Substitutions in a minibinder against a hemerythrin-like protein

A tryptophan near the C-terminus was the largest side chain at the site, a mostly helical surface of alanines, glycines and other nonpolar residues interspersed with charges. The target was a hemerythrin-like domain-containing protein from a Rhodospirillaceae bacterium, and the binder was an 89-residue minibinder. All structures were predictions, and every binding outcome was inferred from them without measurement.

Target sequence: MNLIDALLGEHGAFNALFETVEEMGSIGGDLAKIESATAVLTAEVDSHAVLEEELLFPLLQPHLGTSPLIDEMLAEHNEIRMGLEWMEDARDINEAVKAAKDTVAVARRHFEKEENLVYAVAQQMLDDETLDQLGKDWAAARHVKIA

Starting binder: SRFRAIYEFLLEVMRRLYDPFRPYSDDDDEDFLDLLLALIYHAALSVSEGPERRRWKRIVKRLPEGEEEDFDEFIEEFEEAVEEAEEEQ

Here is the predicted structure of the unmutated complex.
Amino acid sequence: MNLIDALLGEHGAFNALFETVEEMGSIGGDLAKIESATAVLTAEVDSHAVLEEELLFPLLQPHLGTSPLIDEMLAEHNEIRMGLEWMEDARDINEAVKAAKDTVAVARRHFEKEENLVYAVAQQMLDDETLDQLGKDWAAARHVKIA
Amino acid sequence: SRFRAIYEFLLEVMRRLYDPFRPYSDDDDEDFLDLLLALIYHAALSVSEGPERRRWKRIVKRLPEGEEEDFDEFIEEFEEAVEEAEEEQ
Repeated sequence: MNLIDALLGEHGAFNALFETVEEMGSIGGDLAKIESATAVLTAEVDSHAVLEEELLFPLLQPHLGTSPLIDEMLAEHNEIRMGLEWMEDARDINEAVKAAKDTVAVARRHFEKEENLVYAVAQQMLDDETLDQLGKDWAAARHVKIA
Repeated sequence: SRFRAIYEFLLEVMRRLYDPFRPYSDDDDEDFLDLLLALIYHAALSVSEGPERRRWKRIVKRLPEGEEEDFDEFIEEFEEAVEEAEEEQ
């Protein structure tokens, strides 16, 4: 499994996380459940962004010339991080629900842009050996091998 | 409890991932499912501390990896692992 396959798989998991968080907000709330879901969402989404920033973007940038694409991705990652911080810092359930819905909307738009453009460019510009090695680096970072 | 809240959240997420009408290839399905479930369990370990984290470690260690297990069987094994971990304290 190469890095792009792994990142696409993570986006699939995040869609399920997003739907679950959105439904918790609609049903109304046990604050402890929302806080637990928020902690999971934050851990998964932030670590995904960090792996893109550490593994993919530095290798992709040299192939992009003057394109602002990577700068745009970094700005979107920061917007998502600000939303995740708002979710964690929410003072009551109504604020937590609003922060979650707003953050999920931003993350969805960002993931669609990655799927439709950034990952396709990466597969065109980086060779298979590089993407396979980055996939191994992703697996190590995720501790996906369980004894 | 926080443990129950995390468990119920993860169970709901995994059930949303199940789509009996999704077209799958054999190899891609197994890799995708293993990836998603590992990510979900890794998240539980990342947000848990002390006895709850040790409980999640035991749960994760009991689950199959990359085996030919259908989604329903995996969910049943997850539910059983959680029940046993709660009984053991």

In the starting model, binder helix 1 laid Phe9, Val13 and Leu17 against a largely nonpolar patch, while its Glu8 and Arg16 formed salt bridges with target Lys33 and Glu23. In helix 2, Leu35 reached the tryptophan, target Trp138. Each round made substitutions in the best binder so far, the incumbent, and was compared with it.

Round 1 combined p.Phe9Glu, p.Arg16Thr, p.Ala38Tyr and p.Leu39Lys, and computed binding fell sharply. The variant could not be placed reliably on the target. Binder Phe9 had nestled among target Leu17, Thr20, Val21, Ala37 and Val40, where burying a carboxylate was probably costly. Threonine also could not replace the salt bridge of binder Arg16, so the loss had several possible sources.

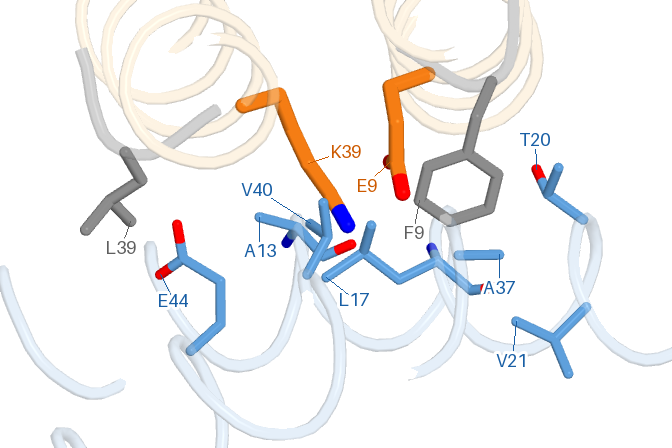
p.Phe9Glu and p.Leu39Lys laid onto the earlier pose near target Leu17, Val40 and Glu44, with old side chains gray, new ones orange and target residues blue. Only one of the repeated predictions is pictured each time, with dashes for its possible hydrogen bonds; the text follows the consensus of the predictions, so the two can differ.

With p.Glu8Lys, p.Phe9Tyr, p.Phe32Tyr and p.Ala43Leu, the round 2 variant was predicted to bind worse. No dependable arrangement emerged. Binder Lys8 would have faced a like charge in target Lys33, and Tyr9 would have brought a hydroxyl into the nonpolar patch. In helix 2, both replacements added bulk, one beside target Gly9 and the other beside Glu44.

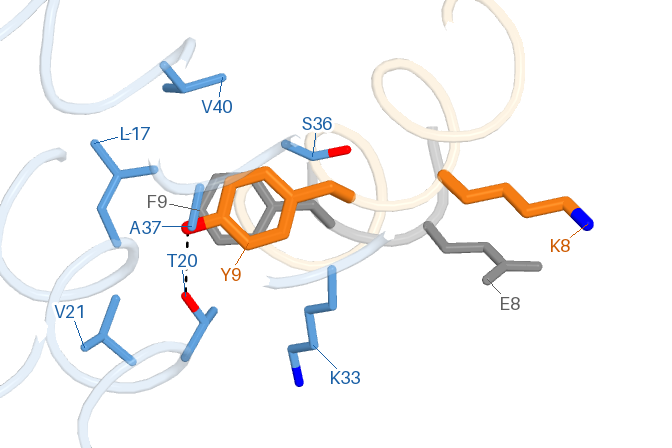
p.Phe9Tyr and p.Glu8Lys, with target Leu17, Lys33 and Val40.

Round 3 introduced p.Arg4Ala, p.Ala5Asn and p.Asp34Ala. Computed binding rose greatly, and the variant became the incumbent. Binder position 4 made no steady contact before or after, and Asn5 rested on target Lys33 as alanine had. In helix 2, Ala34 met target Val144, which Asp34 had not engaged, while Ala38 let go of it and Ala43 lost touch with target Glu44. A methyl group plausibly suited that valine better than a charge, although no substitution was tested alone.

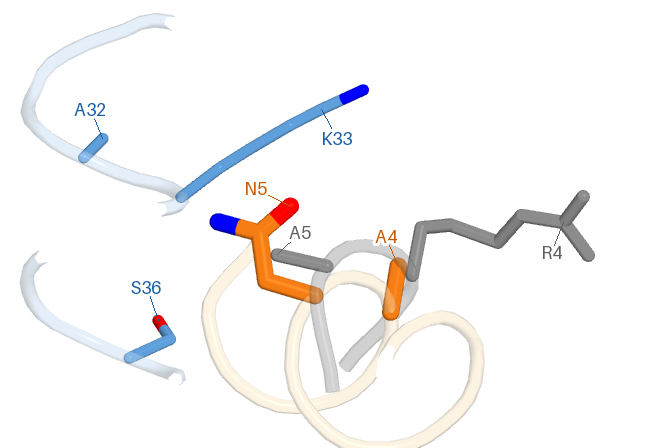
p.Ala5Asn and p.Arg4Ala, with target Ala32, Lys33 and Ser36.

Round 4 made p.Ile40Val and p.Ala43Gly in helix 2, and the result was predicted to bind better, so both were kept. Binder position 40 stayed clear of the target. Ala43 had leaned on target Val40, whereas Gly43 made a backbone hydrogen bond to target Glu44, perhaps because losing the methyl allowed a closer approach. Binder Leu37 also reached target Val144, though binder Arg16 lost a salt bridge with target Glu19.

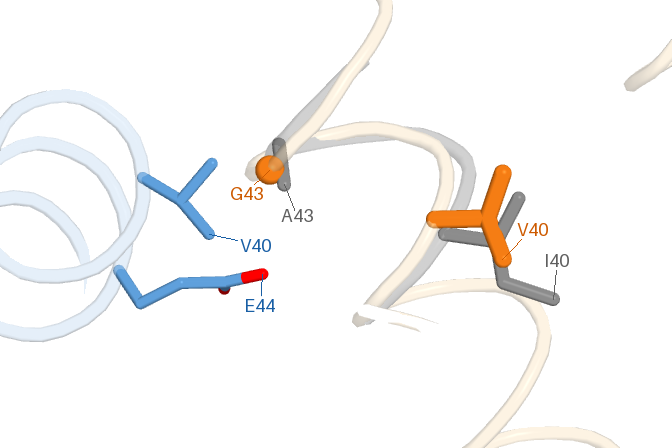
p.Ala43Gly and p.Ile40Val, with target Val40 and Glu44.

The substitutions of round 5, p.Glu8Pro, p.Leu17Phe, p.Glu30Leu and p.Tyr41His, sent computed binding steeply down. The binder's position became uncertain. Proline removed the partner of target Lys33 and may have distorted helix 1. Phenylalanine may have crowded target Ala13 and Ala16, where binder Leu17 had fitted, and the shorter histidine put at risk the hydrogen bond from binder Tyr41 to target His143.

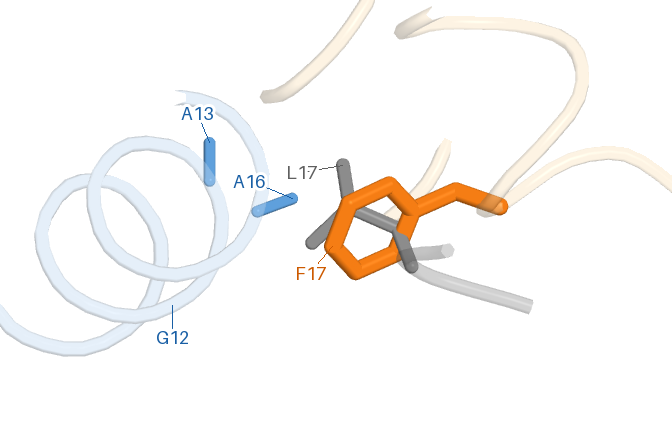
p.Leu17Phe, with target Gly12, Ala13 and Ala16.

Round 6 tried p.Arg2Asn, p.Leu35Ala and p.His42Phe and was predicted to bind much worse. Binder Asn2 gained a hydrogen bond to target Ser36, and Ala35 still touched target Gly9, now with Glu10, though it offered less nonpolar surface. Binder His42 had lain against target Arg142 and hydrogen-bonded to the backbone of Ala141. Phe42, lacking a polar group, turned to target Ala43 and Ser47. Together with the loss of binder Ala34 from target Val144, this suggested a looser hold on the target's C-terminal region.

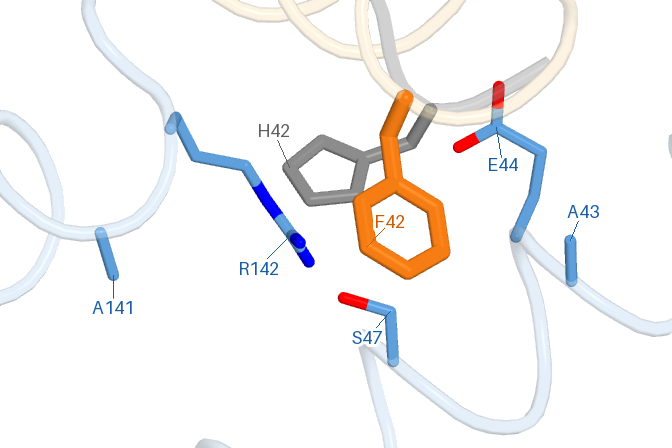
p.His42Phe, with target Ala43, Ser47, Ala141 and Arg142.

In round 7, p.Leu35Arg, p.His42Asn and p.Glu49Arg lowered computed binding by a wide margin. The binder shifted on the target. Its Arg35 remained against target Gly9 but formed no salt bridge, and Asn42 only brushed target Ala43, Glu44 and Arg142. Loop position 49 stayed out of contact. A long, charged residue in the leucine's place may have unsettled helix 2.

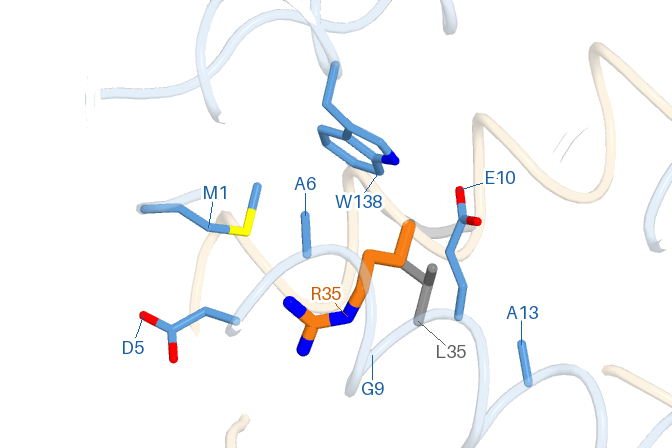
p.Leu35Arg, with target Gly9, Glu10 and Trp138.

Round 8 paired p.Arg2Met with p.Val60Gln, and computed binding went down. Binder Met2 grazed target Ser36 much as arginine had, and Gln60 in helix 3 made a new, faint contact with target His143. Binder Leu37 left target Val144, but Asn5 gained a hydrogen bond to target Ser36. These mixed changes did not clearly explain the result.

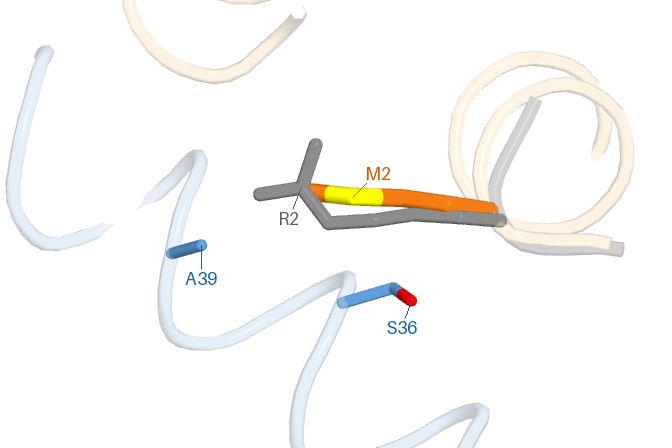
p.Arg2Met, with target Ser36 and Ala39.

The round 9 variant carried p.Asn5Thr, p.Phe9Trp and p.Glu12Ser in helix 1 and was predicted to bind far worse. Its placement was unresolved. Binder Phe9 had by then also reached target Met24, and the larger indole may not have fitted that space. The other substitutions altered residues that had rested on target Lys33 and Thr20, so tryptophan could not be singled out.

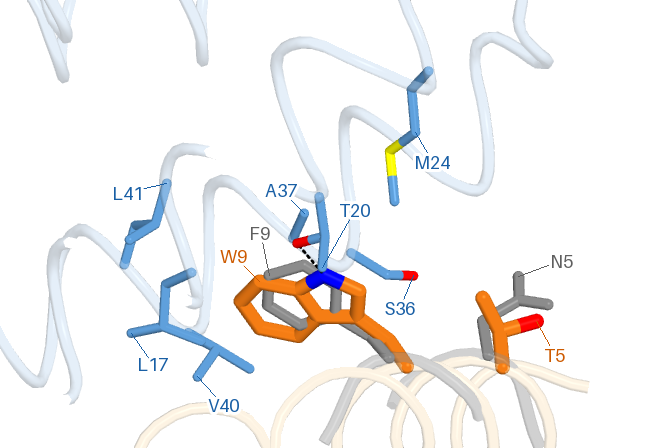
p.Phe9Trp and p.Asn5Thr, with target Leu17, Met24, Ser36 and Val40.

Round 10 brought p.Arg16Lys, p.Leu35Ile, p.His42Asn and p.Pro64Gln. Computed binding went up, and this variant replaced the incumbent. Binder Lys16 kept the salt bridge to target Glu23 and added contact with Ala16, while giving up a hydrogen bond to Thr20. Binder Ile35 touched target Trp138 as well as Gly9, and Asn42 stayed on target Arg142 without the hydrogen bond to Ala141. In helix 3, Gln64 hydrogen-bonded to the backbone of target His143, where proline had made no steady contact. The gain could not be apportioned, but it showed that Asn42, also present in round 7, could be tolerated.

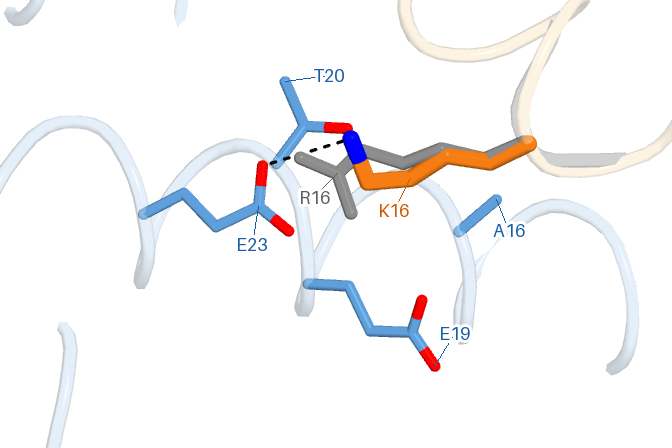
p.Arg16Lys, with target Ala16, Glu19, Thr20 and Glu23.

For round 11, p.Ser46Ala and p.Val60Gln gave a design predicted to bind worse. Binder position 46 only skimmed target Ala43 in either form. Binder Gln60 hydrogen-bonded to target His143, but Tyr41 lost its hold on that histidine and Asn42 left target Arg142. The glutamine seemed to displace an existing partner, and new contacts along helix 1 apparently did not compensate.

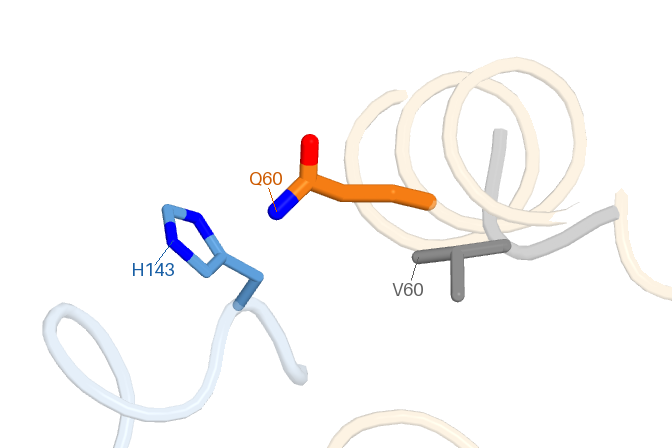
p.Val60Gln beside target His143, with the old binder laid onto the new pose.

Round 12 tested p.Glu12Pro, p.Asp31Glu and p.Val60Gln, and computed binding declined. Proline removed a like charge near target Glu23, but it retained little of the contact with Thr20 and probably strained helix 1. Binder Glu31 still met target Met1 while bringing its charge close to target Asp5. Binder Gln60 lay only lightly against target Arg142 and His143.

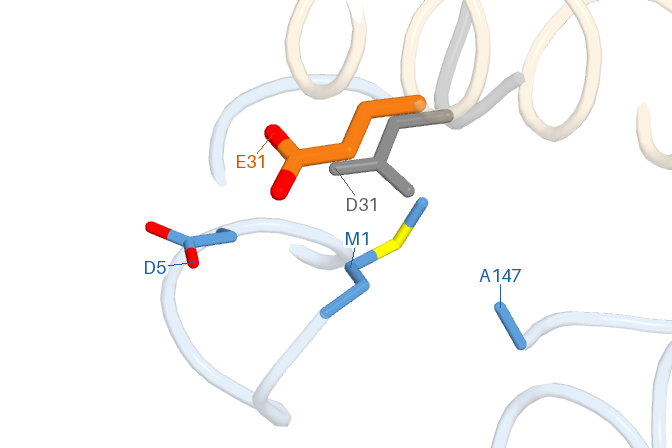
p.Asp31Glu, with target Met1, Asp5 and Ala147.

After p.Asp31Glu, p.Ile35Arg and p.Val82Leu in round 13, computed binding dropped heavily. Binder Glu31 left target Met1 for a marginal contact with Ala147. Binder Arg35 lay along target Met1, Trp138 and Val144 but left Gly9, and both Ala38 and Asn42 came off target Arg142. Position 82, in helix 4, remained outside the interface. As in round 7, arginine found no salt bridge and appeared ill suited to this position.

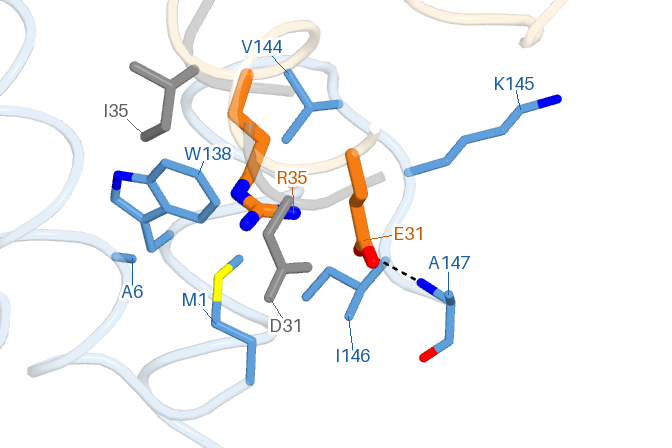
p.Ile35Arg and p.Asp31Glu, with target Met1, Trp138, Val144 and Ala147.

Round 14 applied p.Val13Ile, p.Lys16Thr and p.Leu39Pro, and the binder was predicted to bind much worse. The model settled on no convincing complex. Isoleucine added bulk where binder Val13 had fitted against target Ala16, Leu17 and Thr20, and threonine removed the charge paired with target Glu23. Proline, replacing a leucine beside target Glu44, could have kinked helix 2.

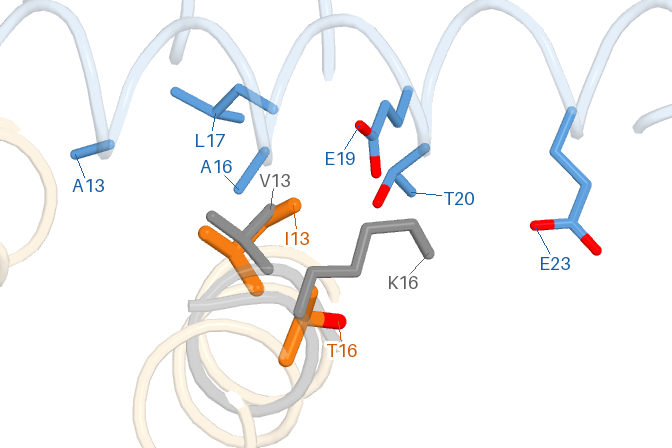
p.Val13Ile and p.Lys16Thr, with target Ala16, Leu17, Thr20 and Glu23.

Round 15 joined p.Ile6Glu, p.Leu10Asn, p.Glu12Gln and p.Ala38Leu, with a large fall in computed binding. No trustworthy placement was obtained. Binder Ile6 and, more lightly, Leu10 had covered target Val40, which polar replacements would probably suit poorly. Leucine may have been too large for the space binder Ala38 occupied against target Trp138 and Arg142. Any benefit of removing the charge near target Glu23 went unseen.

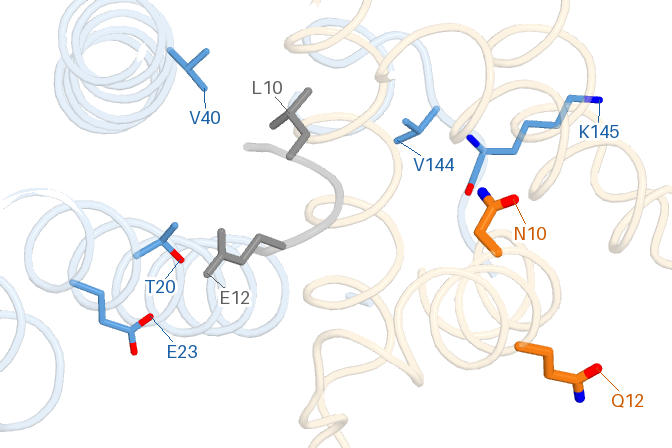
p.Glu12Gln and p.Leu10Asn laid onto the earlier pose, with target Thr20, Glu23 and Val40.

In round 16, p.Glu12Lys and p.Leu39Lys produced a variant predicted to bind far worse. Binder Lys12 stayed on target Thr20 without pairing with Glu23. Binder Lys39 formed salt bridges with target Glu10 and Glu44, but it also pressed against Ala13 and Phe14 and approached the like charge of Arg142. Binder Leu37, Tyr41 and Asn42 each lost an interaction with the target's C-terminal region. The cost of partly burying a charge, together with those losses, may have outweighed the new salt bridges.

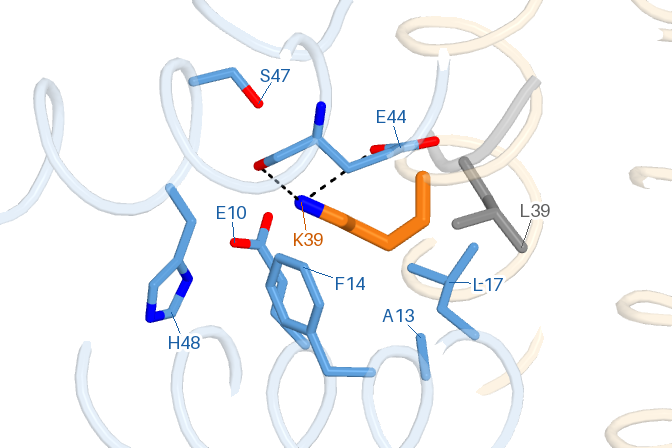
p.Leu39Lys, with target Glu10, Ala13, Phe14 and Glu44.

The best design overall was that of round 10, which carried the substitutions from rounds 3, 4 and 10. It had a confidently modelled interface and was predicted to bind far better than the starting binder.

Final binder: SRFANIYEFLLEVMRKLYDPFRPYSDDDDEDFLAILLALVYNGALSVSEGPERRRWKRIVKRLQEGEEEDFDEFIEEFEEAVEEAEEEQ

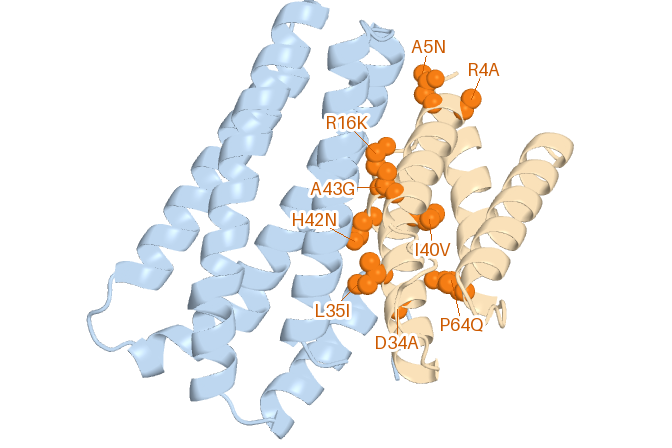
The final complex, with the target pale blue, the binder pale orange and the side chains that differ from the start as orange spheres.

Because substitutions always came in groups, the preferences at single positions remained inferences. On binder helix 1, the predictions favored Phe9 in the patch around target Leu17, Val21 and Val40, supported by nonpolar Ile6, Val13 and Leu17. They also favored an acid at position 8 for target Lys33 and a long basic side chain at position 16 for target Glu23.

On helix 2, they favored small residues at positions 34, 38 and 43, facing target Val144, Trp138 and Glu44 respectively, and aliphatic ones at 35, 37 and 39. Binder Tyr41 and the helix 3 residue Gln64 supplied hydrogen bonds to target His143, while histidine or asparagine at binder position 42 lay against target Arg142. The predictions argued against replacing binder Phe9, placing proline in the contacting helices, putting charges at positions 35 or 39, and using glutamine at position 60. New polar contacts were no guarantee of better computed binding, particularly when existing contacts with the target's C-terminal region were lost.